Engineer: The target is a monocarboxylate permease-like protein from leotiomyceta, possibly just one domain of it: MNSDHPDIDDTSSRLMASQTPTMDLTDHLKMVYAAYRHTSDIDAKGAFFSPSCYQICRPKPSFAAHDRETIVRYLHEYAPTNKEVASESKRKPKKSNFYTIRPLEDTEFEFGNDEQTTPAGFASAEEVKRKARAEGWVGMRVDLWDESLDDASDGKEDLLVKVQYWWRREEGIWIQIFHDIMYMGPRDGTEGINGEILV

The starting nanobody, numbered sequentially along the chain, is: EVQLVESGGGLVQPGGSLRLSCAASDYAFFFPRMGWYRQAPGKGREFVAAINLDGSTGYADSVKGRFTISRDNSKNTVYLQMNSLRAEDTAVYYCAAKSVLFVGSTYWGQGTQVTVSS

Analyst: All structures and outcomes here come from computation, not from experimental measurement.

Engineer: The first step makes two replacements in the binder. What comes of L53W in CDR2 and S99Y in CDR3?

Analyst: L53 rests on target P59, and S99 on target Y78. The pair scores far below the starting design, our reference. No reliable binding pose emerges; either larger side chain might crowd the interface.

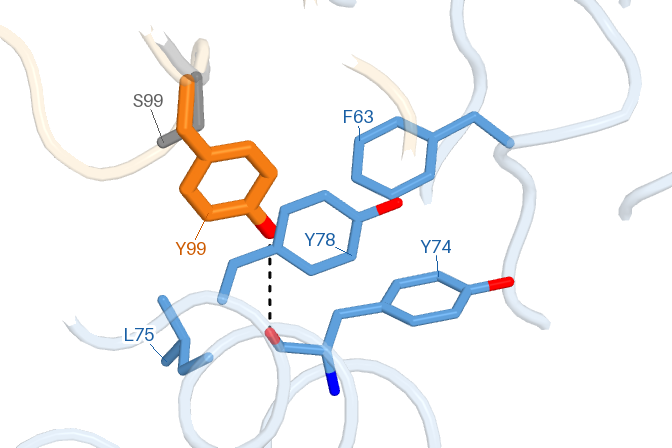
S99Y near target F63, Y74, L75 and Y78, with the old side chain gray, the new one orange and the target blue. The close-ups each come from a single predicted structure, whose polar contacts are dashed; the discussion ignores those that don't recur across predictions.

Engineer: What about N52L in CDR2 with S105P in CDR3?

Analyst: N52 lies against target P186, and S105 against target P80. Together the replacements are computed to be highly unfavorable. The binder's placement becomes uncertain. Proline may distort CDR3, but its effect cannot be separated from leucine's.

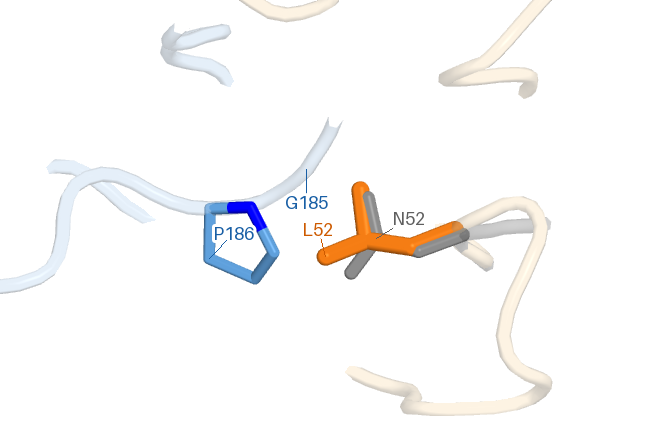
N52L, overlaid on the reference pose, beside target G185 and P186.

Engineer: And F30E in CDR1?

Analyst: F30 packs against target K60, F63 and M184, and its backbone hydrogen-bonds to Y78. The variant is predicted to bind more weakly. Glutamate keeps K60 and the backbone bond but loses F63 and M184, while binder R33 loses its bond to target D158. A charge probably substitutes poorly for the ring on this largely nonpolar patch.

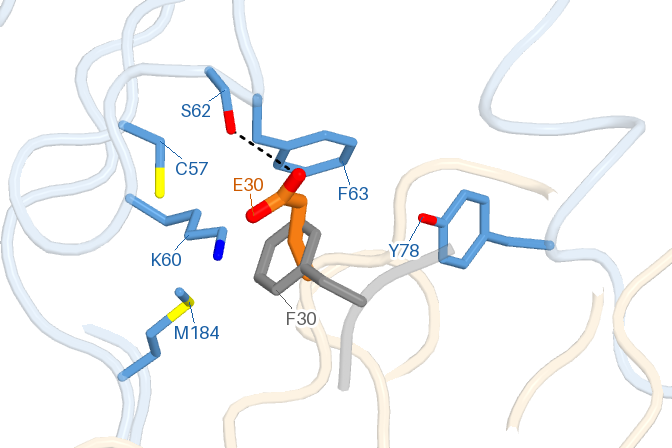
F30E among target C57, K60, S62, F63, Y78 and M184.

Engineer: How do V100L and Y107G fare in CDR3?

Analyst: V100 nestles among target F63, V161, I181 and M184. Y107 leans on target Y78 and hydrogen-bonds to its backbone. This combination falls far below the reference, with no dependable pose. Leucine may fit the hollow badly, and glycine removes the side chain that held Y78.

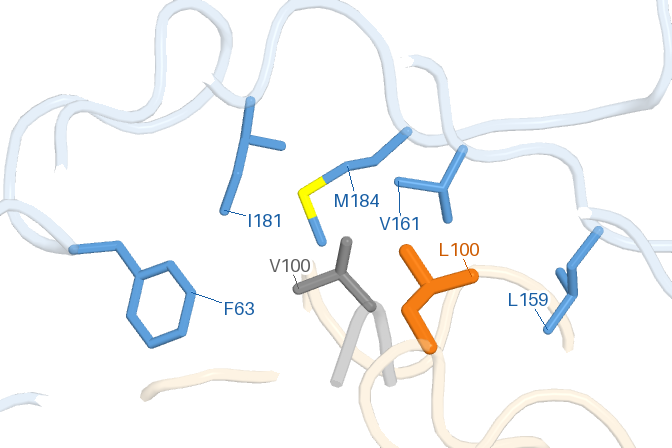
V100L with target F63, L159, V161, I181 and M184.

Engineer: What does S105Y do?

Analyst: The serine contacts only target P80. With tyrosine, the design is predicted to bind more tightly and becomes the reference. Y105 still packs on P80 and adds a hydrogen bond to the backbone of target T81. Its longer reach probably lets it serve both residues.

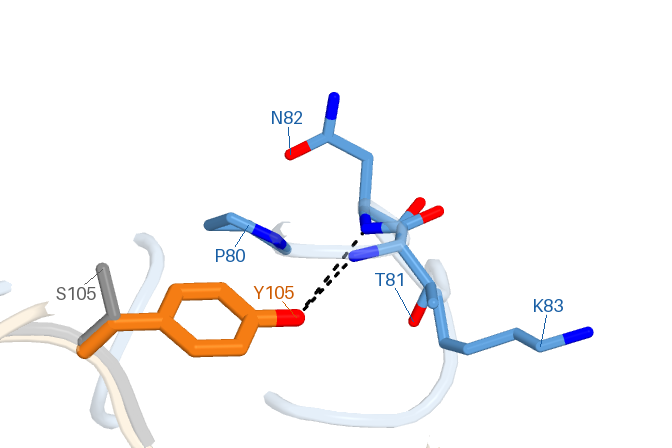
S105Y alongside target P80, T81, N82 and K83.

Engineer: How about A28L in CDR1?

Analyst: A28 only grazes target Y78. The variant scores about level with the reference and is not kept. Leucine makes the same marginal contact, so its extra bulk apparently finds nothing to hold.

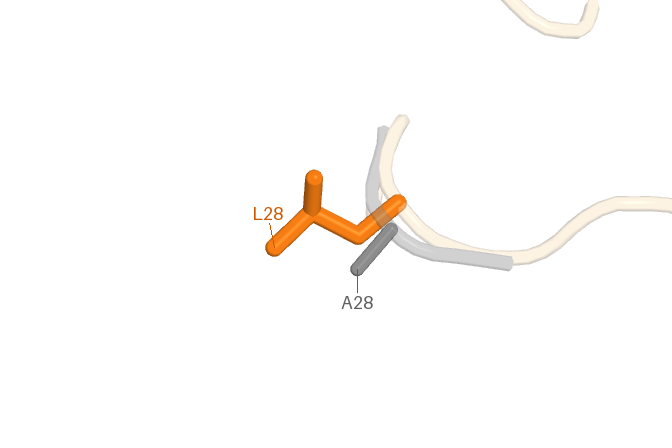
A28L, with no target residue near enough to be drawn.

Engineer: And F31I in the same loop?

Analyst: F31 also just brushes target Y78. The replacement is computed to be strongly unfavorable. Isoleucine has no stable target contact, and its neighbors shift: binder P32 leaves target L159, and R33 loses its bond to target D158. Binder E1 gains a backbone bond with target E77, and F30 reaches target C57. The F31 ring may therefore support the shape of CDR1.

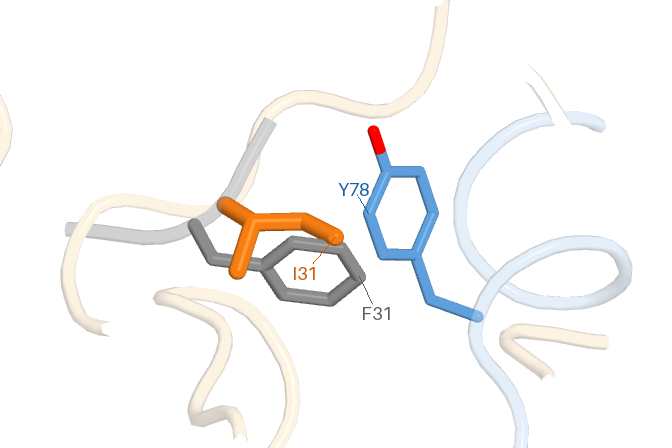
F31I near target Y78.

Engineer: What happens with L53T and V103D?

Analyst: L53 now skims target P59 and M184, while V103 in CDR3 packs against target L144, W145 and V161. The pair scores far below the reference and yields no trustworthy pose. Burying aspartate on that hydrophobic patch could be costly, though threonine may contribute.

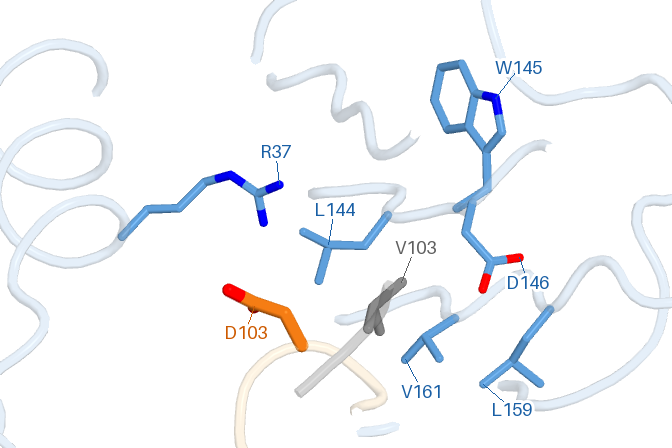
V103D, superposed on the reference pose, with target R37, L144, W145, D146, L159 and V161.

Engineer: Suppose F30Y and V100Y go in together?

Analyst: F30 holds target K60, F63 and M184, with its backbone bond to Y78; V100 touches target F63, V161 and M184. Predicted binding is much weaker. Yet Y30 keeps its contacts, Y100 adds target I181 and a hydrogen bond to Q55, and binder Y105 bonds to target E84. The contacts do not explain the decline.

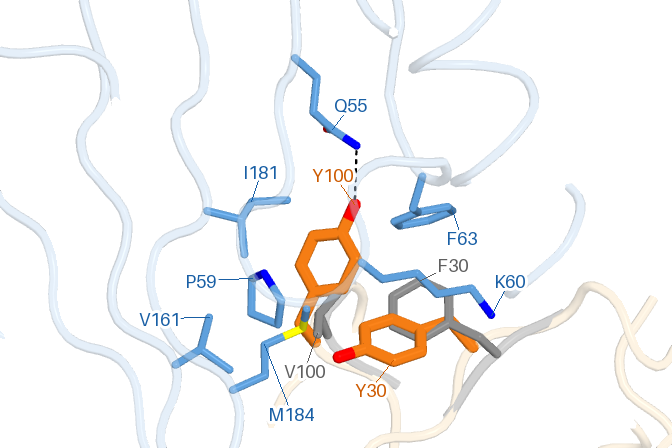
F30Y and V100Y amid target Q55, P59, K60, F63, V161, I181 and M184.

Engineer: What about G104K with Y107A in CDR3?

Analyst: G104 lightly touches target N97 and D146, and Y107 has its ring contact and hydrogen bond with target Y78. The combination is computed to be very unfavorable, and the pose is unresolved. Lysine may not fit where glycine sits, and alanine cannot supply tyrosine's interactions.

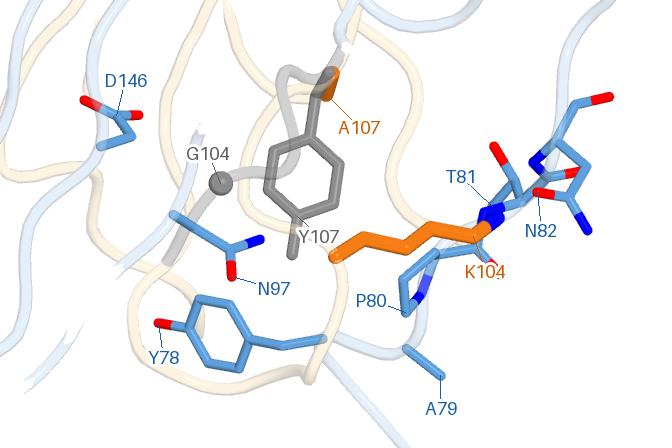
G104K and Y107A, laid over the reference pose, with target Y78, A79, P80, T81, N82, N97 and D146.

Engineer: And Y107W alone?

Analyst: Y107 both packs on target Y78 and bonds to its backbone. Tryptophan scores far below it. The new ring touches target Y78 and P80, and binder W108 reaches target E88, but the hydrogen bond is gone. That suggests the tyrosine hydroxyl matters more than added surface.

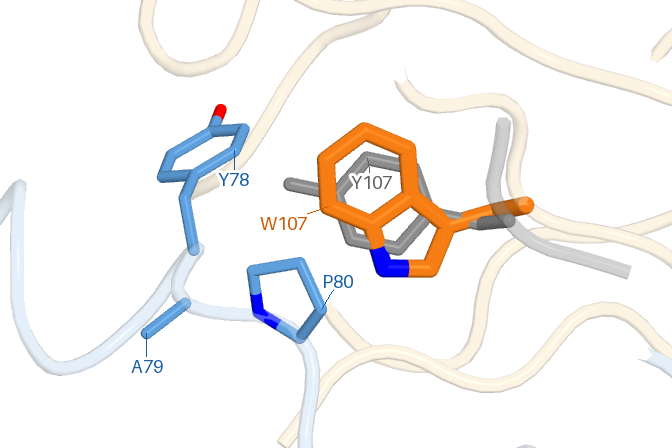
Y107W against target Y78, A79 and P80.

Engineer: How does Y59F in CDR2 do with V103N?

Analyst: The backbone of Y59 hydrogen-bonds to target K156, and V103 sits on target L144, W145 and V161. The variant is predicted to bind far more weakly, with no convincing pose. Like aspartate, asparagine brings a polar group to a nonpolar patch, though neither appears in isolation.

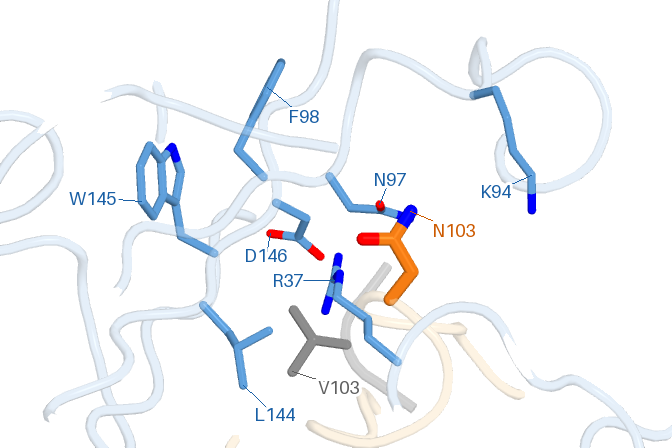
V103N, placed on the reference pose, with target R37, K94, N97, F98, L144, W145 and D146.

Engineer: And Y59F with R33K in CDR1?

Analyst: Y59 has that bond to target K156, while R33 bonds to the backbone of target K156, E157 and D158. This pair scores far above the reference and takes its place. K33 bonds to the K156 and D158 backbone and packs along E157, D158 and L159; F59 only brushes K156. Lysine may fit this acidic loop more snugly, but the credit cannot be divided. Since Y59F is tolerated here, V103N is the likelier cause of the previous step's decline.

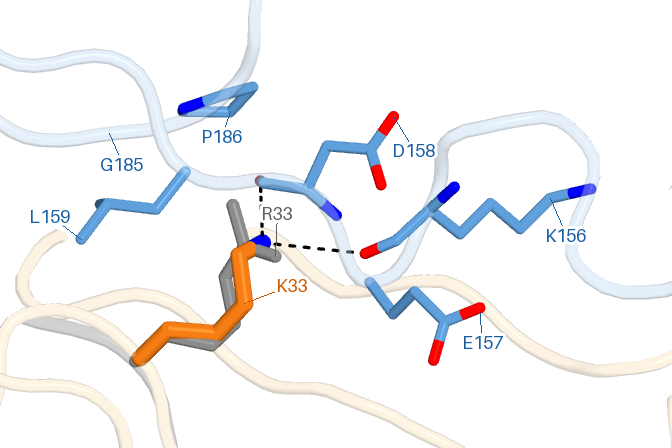
R33K with target K156, E157, D158, L159, G185 and P186.

Engineer: What does K33L do from there?

Analyst: K33 has those backbone bonds and lies along target E157 through L159. Leucine is computed to be unfavorable. It retains only packing on E157, although binder K98 gains packing on target D146. The loop seems to prefer a positively charged hydrogen-bond donor, which both lysine and arginine provide.

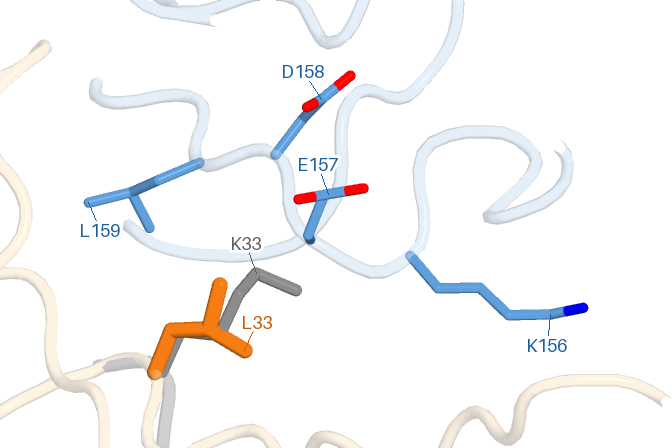
K33L beside target K156, E157, D158 and L159.

Engineer: What about F30Y with Y107P?

Analyst: F30 contacts target K60, F63, M184 and Y78, and Y107 also grips Y78. The result scores far below the reference, without a settled pose. Proline removes tyrosine's bond and constrains the backbone, but F30Y could share the responsibility.

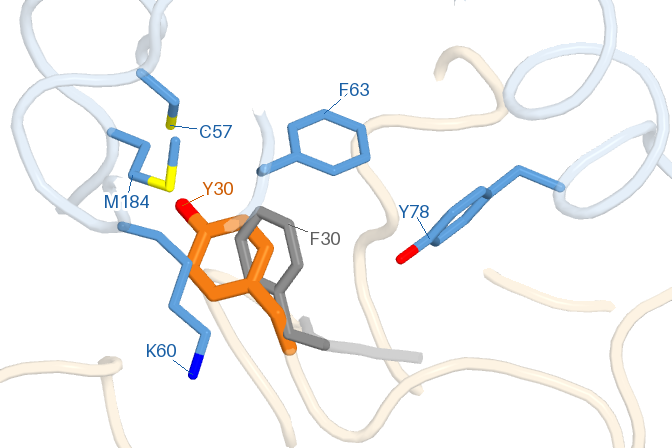
F30Y, overlaid on the reference pose, among target C57, K60, F63, Y78 and M184.

Engineer: And F102L in CDR3?

Analyst: F102 spans target L75, Y78, A79 and P80. The variant is predicted to bind more weakly. Leucine keeps only P80, and binder Y107 stops packing on target Y78, although Y105 gains target E88. The broad ring probably covers a surface that leucine cannot.

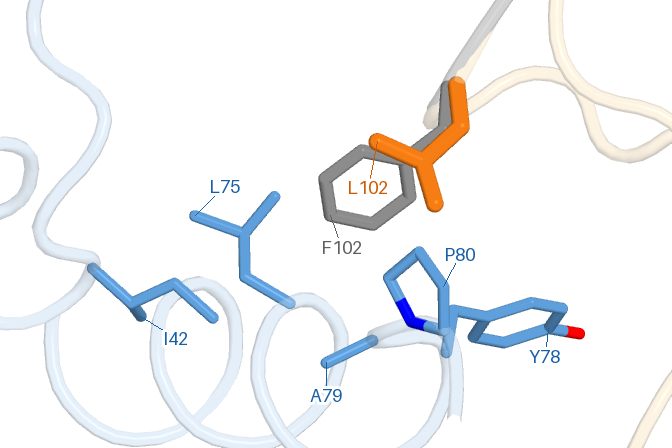
F102L with target I42, L75, Y78, A79 and P80.

Engineer: Which design is best overall?

Analyst: The one carrying R33K, Y59F and S105Y, which scores far above the start and has a confidently modelled interface: EVQLVESGGGLVQPGGSLRLSCAASDYAFFFPKMGWYRQAPGKGREFVAAINLDGSTGFADSVKGRFTISRDNSKNTVYLQMNSLRAEDTAVYYCAAKSVLFVGYTYWGQGTQVTVSS

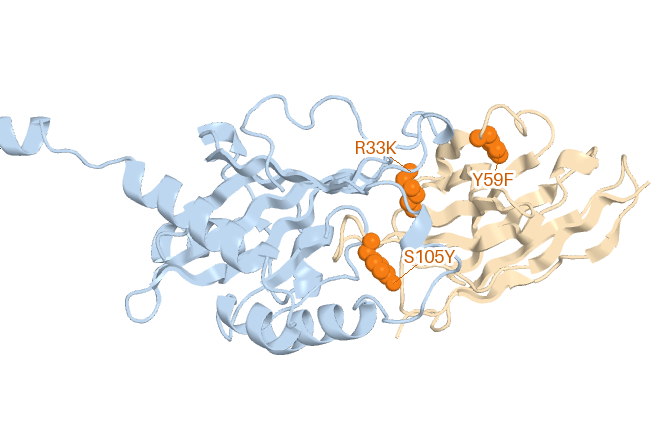
The whole final complex, with the target pale blue, the binder pale orange and side chains that differ from the start as orange spheres.

Engineer: What does this target want from a binder?

Analyst: The predictions favor a hydrophobic CDR3: valines at 100 and 103 against the target surface formed by F63, L144, W145, V161, I181 and M184, and L101 and F102 around target L75 and Y78. They favor phenylalanine at binder 30 and 31, the latter probably for loop shape, and tyrosines at 105 and 107 that both pack and bond to the target backbone.

On the acidic side, they favor lysine at binder 33, seen together with F59, against target K156 through L159. Binder K98, which forms a salt bridge with target D146, and framework Y37 and F47 also hold this region, though no step varies them.

They disfavor glutamate at 30, leucine at 33 or 102, and tryptophan at 107. On the weaker evidence of paired replacements, they also argue against polar residues at 103, extra bulk at 99, 100 or 104, and prolines at 105 or 107.